The target is a DsbA family protein from Streptomyces, possibly a single domain of it. Its binding site combines a beta strand, the neighboring helices and nearby loops.

Target sequence: MSDSTPAAPVVLDIWCDLECPDCHQALSDVRAVRARYGDRVEIRLRHFPLEKHKHAYAAAQAAEEATAQGQDWPYIEALLARTADLGRTGEPVLLDVARELDLDAEEFDTALIDGRHLLIVDADQAEGKAIGVTAT

The binder is a nanobody, numbered sequentially rather than by an antibody scheme.

Starting sequence: QVQLVESGGGLVQAGGSLRLSCVVSGSLFSGSLIGWYRQAPGKQRELVAAIVNPIIIIYVDSVKGRFTISKDNAKKTVYLQMNSLKPEDTADYFCNLYPLYTDEPEVWGQGTQVTVSS

All structures and effects described here come from computer predictions of the interface, with nothing measured. Each step edits the binder and is compared with the running best.

The first step is Ile55Val + Ile56Leu in CDR2. Ile55 pairs its backbone with target Trp15 and lies against Ile14, Cys23 and their neighbors, while Ile56 rests on target Leu12, Ile14, Asp29 and Val30. Predicted affinity is about the same, and the starting design stays. Val55 only grazes the target, but Leu56 keeps all four partners, as suits a similar hydrophobic side chain.

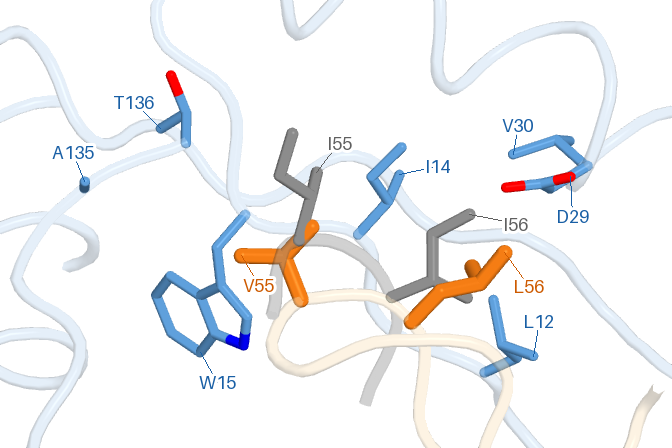
Ile55Val + Ile56Leu near target Leu12, Ile14, Trp15, Asp29 and Val30, with old side chains gray, new ones orange and target residues blue. In every panel, a dashed line is a polar contact in that particular model; the discussion ignores those that don't recur across predictions.

Next comes Asn53Ser + Pro54Ser, also in CDR2. Asn53 hydrogen-bonds to target Asp29, and Pro54 has no lasting partner. The pair ranks better and becomes the running best. Ser53 gives up the hydrogen bond, Ser54 brushes target Val133, and binder Ile55 now packs against target Trp15. Replacing the rigid proline may let the loop settle, although neither edit can be credited alone.

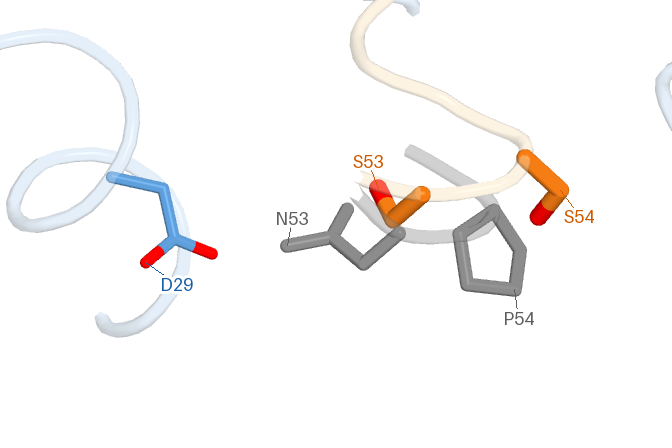
Asn53Ser + Pro54Ser beside target Asp29.

Ile57Phe changes a CDR2 residue whose backbone pairs with target Asp13. The result is expected to be a weaker binder and is dropped. Phe57 retains the pairing and adds packing against target Trp15, Ile131 and Val133. These contacts do not explain the loss, though a rigid ring may fit awkwardly here.

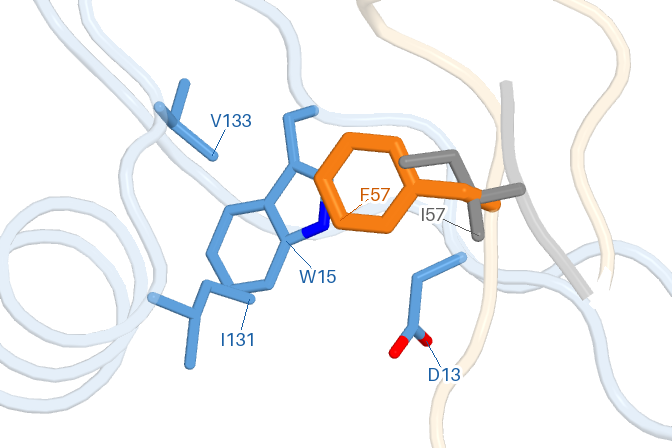
Ile57Phe with target Asp13, Trp15, Ile131 and Val133.

Val52Thr alters a CDR2 side chain that rests against target Asp29. The edit is expected to hurt, so valine stays. Thr52 makes only glancing contact with target Asp29 and Val33. Since the two side chains are similar in shape, swapping a methyl for a hydroxyl probably costs nonpolar packing.

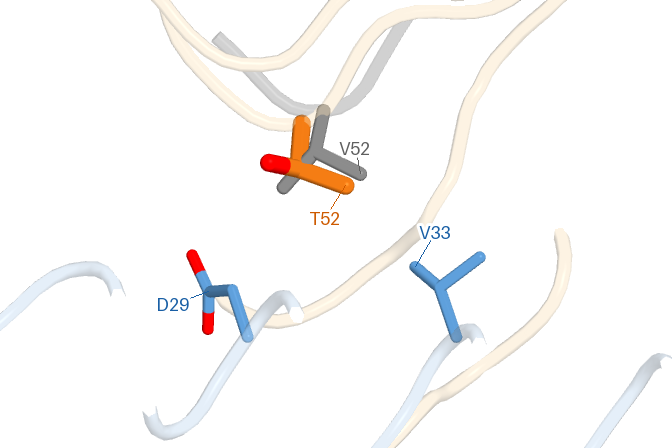
Val52Thr near target Asp29 and Val33.

Ser53Asn + Thr102Gly restores the original residue at 53 and removes a CDR3 side chain. Neither old residue has a consistent target contact. Predicted affinity decreases, and the pair is discarded. Asn53 only brushes target Asp29, the Gly102 backbone hydrogen-bonds to target Arg36, and binder Ile55 loses its packing on target Trp15. That loss may matter, but the two edits cannot be separated.

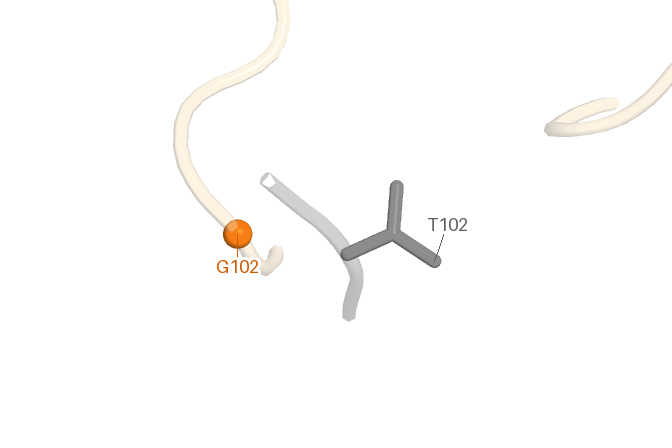
Thr102Gly, with no target residue near enough to draw.

In Tyr59Phe + Asn96Gln, the CDR2 tyrosine just reaches target Val11 and the CDR3 asparagine has no steady partner. The design ranks about level and is not kept. Phe59 packs against target Ile131 while Gln96 stays off the target, which suggests that the tyrosine hydroxyl is dispensable.

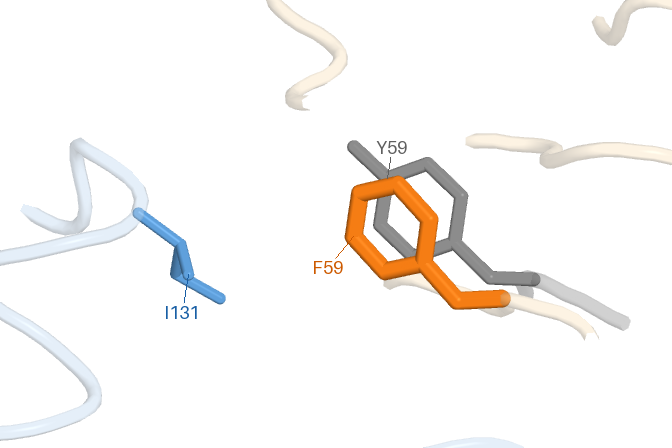
Tyr59Phe beside target Ile131.

Ile57Glu puts an acid at the position whose backbone pairs with target Asp13. Predicted binding is far weaker, and the edit is rejected. The binder shifts, leaving Glu57 in faint contact with target Leu12. The backbone bonds to target Asp13 and Trp15 both disappear, as does the packing of binder Ile56 on target Leu12. Repulsion from Asp13 plausibly pulls the paired strands apart.

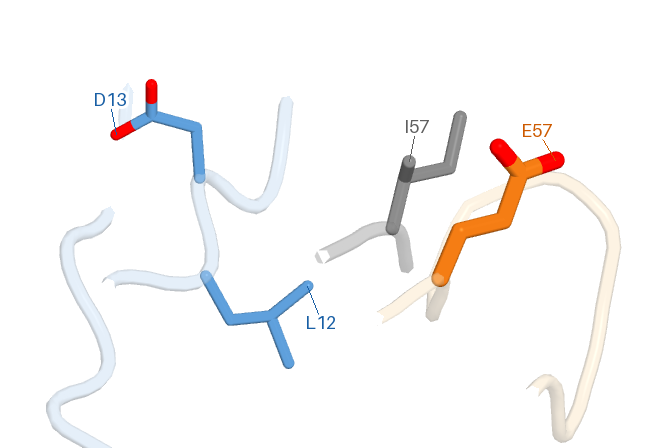
Ile57Glu near target Leu12 and Asp13.

Asn96His + Glu106Asp changes two CDR3 residues, of which only Glu106 lightly touches the target, at Arg36. Predicted affinity is essentially unchanged, and the running best stands. His96 finds no partner and Asp106 still skims Arg36, so both seem peripheral.

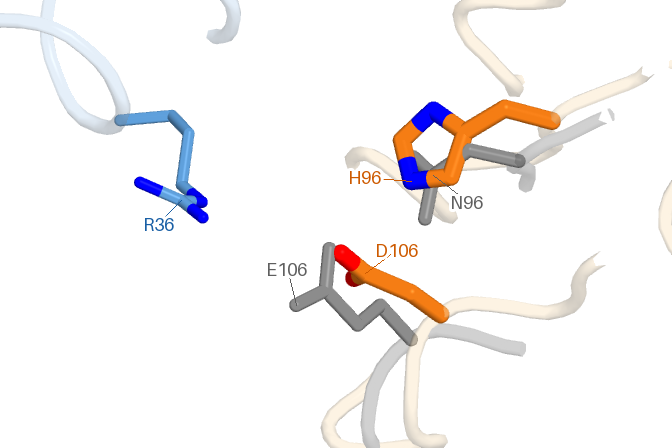
Asn96His + Glu106Asp with target Arg36.

Asn96Leu + Glu106Gln replaces the same two residues, removing the charge near target Arg36. This pair is expected to make little difference and is left behind. Neither new side chain holds a target contact, suggesting that the charge contributes little.

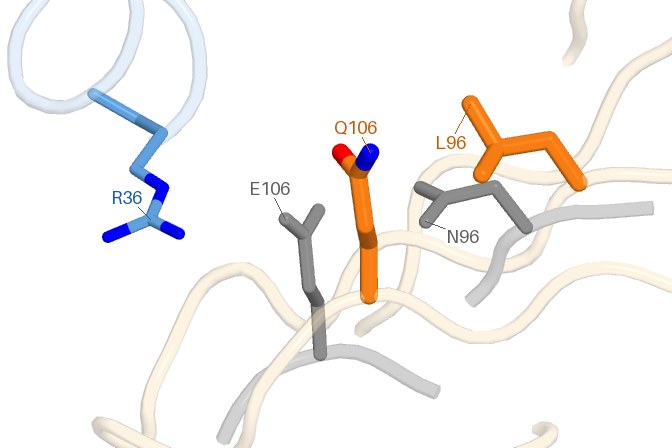
Asn96Leu + Glu106Gln with target Arg36.

Ile58Asp + Glu106Lys changes a CDR2 residue lying on target Val10 and Leu12, along with the glutamate grazing target Arg36. It ranks about the same and is not adopted. In a shifted pose, Asp58 contacts target Val11 and Leu12 near the like-charged Asp13, while Lys106 meets target Asp3 near the like-charged Arg40. CDR3 also gains contacts with target Tyr37, so gains and penalties may cancel.

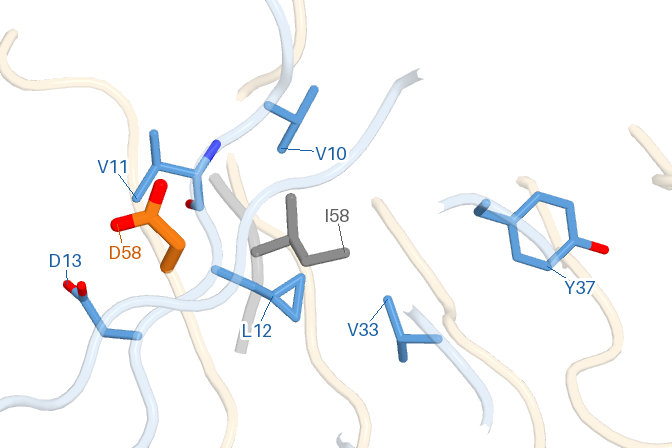
Ile58Asp with target Val10, Val11, Leu12 and Asp13.

Leu33Val shortens a CDR1 side chain that leans on target Tyr37. Predicted binding is weaker, so leucine remains. The new valine scarcely reaches target Val33 and Tyr37 and is probably too short to pack well against the helix.

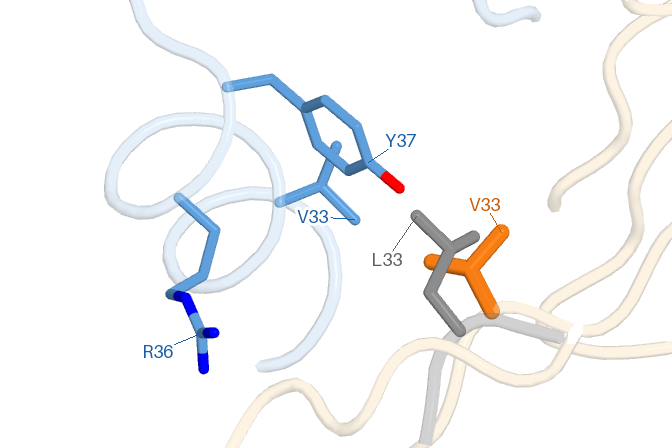
Leu33Val near target Val33, Arg36 and Tyr37.

Leu33Gly + Ile55Tyr removes that same side chain and enlarges Ile55, which pairs with target Trp15 and packs against Trp15 and Thr136. The design ranks far worse and is dropped. The binder moves, Gly33 hardly touches target Tyr37, and Tyr55 hydrogen-bonds to target Gln25 and lies against Ala26. Both backbone pairings, with target Asp13 and Trp15, are lost. Missing packing at 33, extra bulk at 55 or both could be responsible.

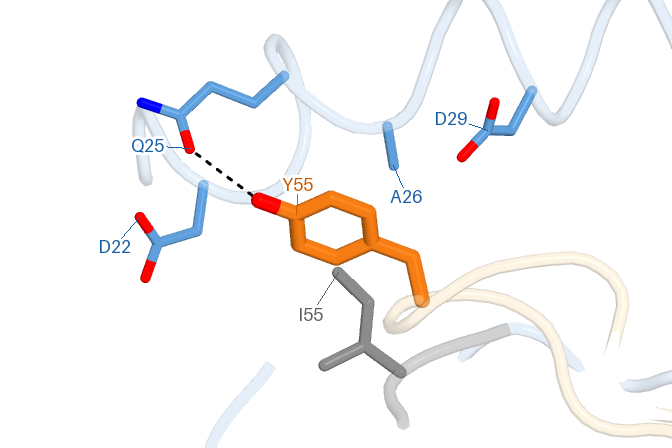
Ile55Tyr near target Asp22, Gln25, Ala26 and Asp29, with the old binder overlaid on the new pose.

Ser30Asp edits a CDR1 residue with no lasting target contact. Predicted affinity holds steady, and serine stays. Asp30 has no partner either, so the position likely lies outside the interface.

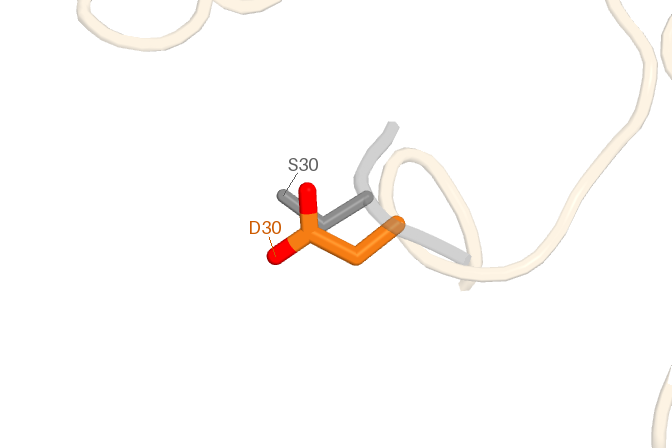
Ser30Asp, with no target residue close enough to show.

Ile55Asp + Ile56Arg charges the residue on target Trp15 and its neighbor on target Leu12, Ile14, Asp29 and Val30. This design is expected to be a much weaker binder and is discarded. Asp55 keeps its backbone pairing and Arg56 forms a salt bridge with target Asp29, but position 56 loses Leu12 and Val30. The bridge probably cannot repay the cost of placing charges against a largely hydrophobic surface.

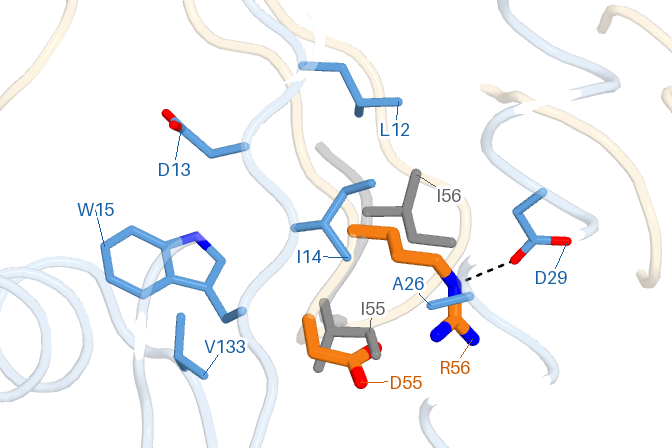
Ile55Asp + Ile56Arg with target Leu12, Ile14, Trp15 and Asp29.

Ile55Trp on its own enlarges the side chain against target Trp15 and Thr136. Predicted affinity decreases, and isoleucine is retained. Trp55 preserves the backbone pairing and packs against target Trp15 and Ala135, but binder Ile56 loses target Ile14. The large ring may push its neighbor out of place.

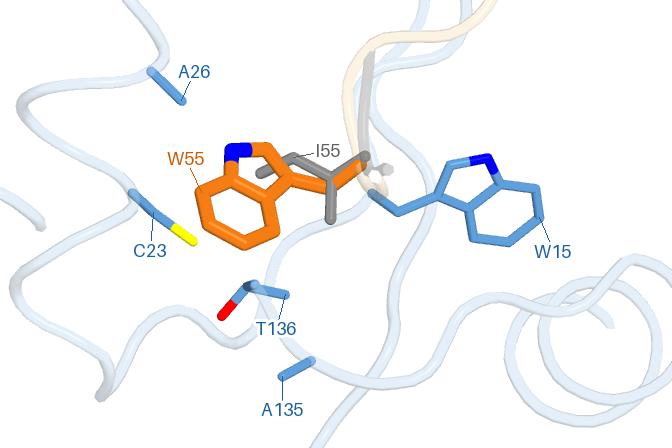
Ile55Trp with target Trp15, Cys23, Ala26, Ala135 and Thr136.

Ile57Arg places a positive charge on the residue paired with target Asp13. Predicted binding is stronger, making this the running best. Arg57 keeps the pairing, packs against target Ile131 and hydrogen-bonds to the backbone of Ile131 and Gly132. Binder Leu33 also picks up target Val33. A long, flexible hydrogen-bond donor seems to suit these backbone carbonyls, which neither phenylalanine nor glutamate can satisfy.

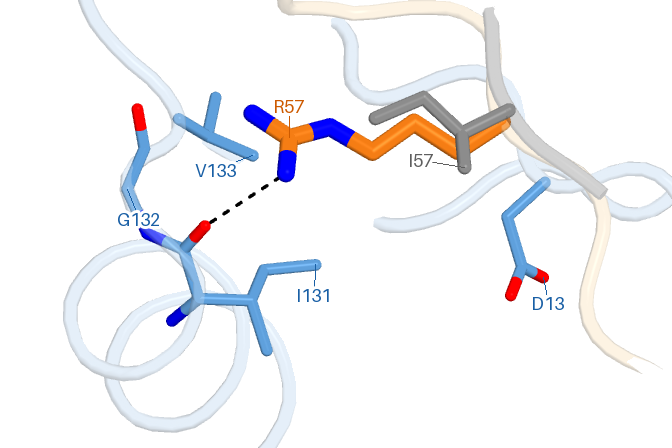
Ile57Arg with target Asp13, Ile131, Gly132 and Val133.

Glu106Thr replaces a glutamate that now forms a salt bridge with target Arg36. The edit is expected to be roughly neutral and is not kept. Thr106 has no steady partner, and binder Leu33 loses target Val33. The salt bridge appears to add little, perhaps because water competes for it.

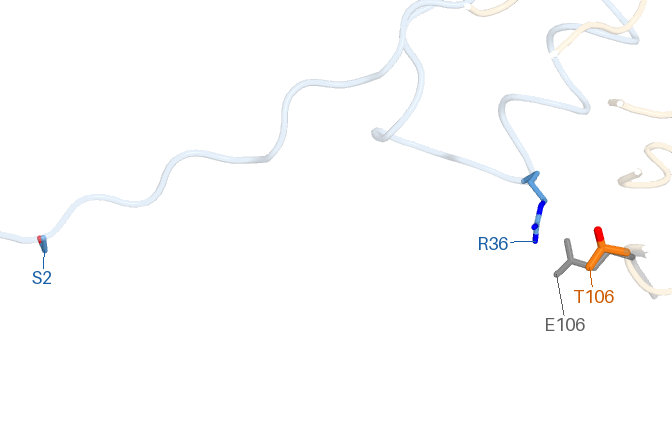
Glu106Thr with target Ser2 and Arg36.

Ile58Leu rearranges the branching of the side chain on target Val10 and Leu12. It is expected to help and becomes the running best. Leu58 keeps both partners and also reaches target Val33 and Tyr37. Binder Tyr59 gains a backbone pairing with target Val11, which binder Lys64 now contacts too. Leucine likely fills the space between strand and helix better, allowing the pairing to extend.

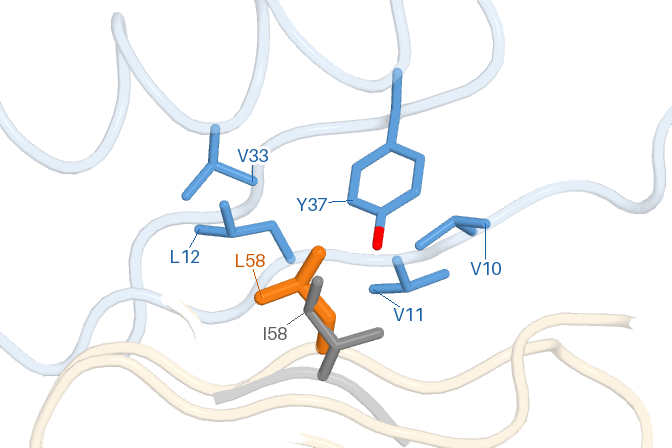
Ile58Leu with target Val10, Val11, Leu12, Val33 and Tyr37.

The best design overall carries Asn53Ser + Pro54Ser + Ile57Arg + Ile58Leu. It ranks far better than the start, and its interface is predicted with confidence.

Final sequence: QVQLVESGGGLVQAGGSLRLSCVVSGSLFSGSLIGWYRQAPGKQRELVAAIVSSIIRLYVDSVKGRFTISKDNAKKTVYLQMNSLKPEDTADYFCNLYPLYTDEPEVWGQGTQVTVSS

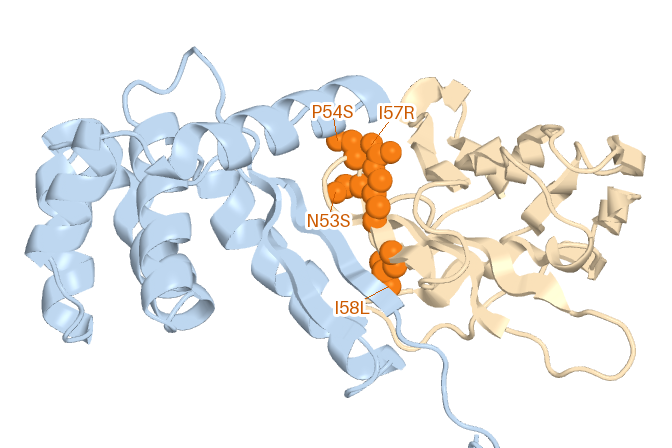
The final complex, with the target pale blue, the binder pale orange and side chains that differ from the start as orange spheres.

The predictions favor a CDR2 that runs along the target's strand, with the backbones of binder residues 55, 57 and 59 paired to target Trp15, Asp13 and Val11. Medium-sized aliphatic side chains suit binder positions 55, 56 and 58, with leucine best at 58, and arginine at 57 reaches the target backbone around Ile131. Serines at 53 and 54 are favored as a pair. Binder Val52 and Leu33 support the contact with the helix, where Tyr98, Leu100 and Tyr101 also sit, although those three are untested.

Binder positions 30, 96 and 106 appear tolerant. The predictions argue against an acid or a phenyl ring at 57, a bulky aromatic at 55, charging 55 and 56 together, a hydroxyl at 52 and a shorter side chain at 33. An added contact alone is a poor guide, and the largest predicted losses come with disrupted strand pairing or lost hydrophobic packing beside it.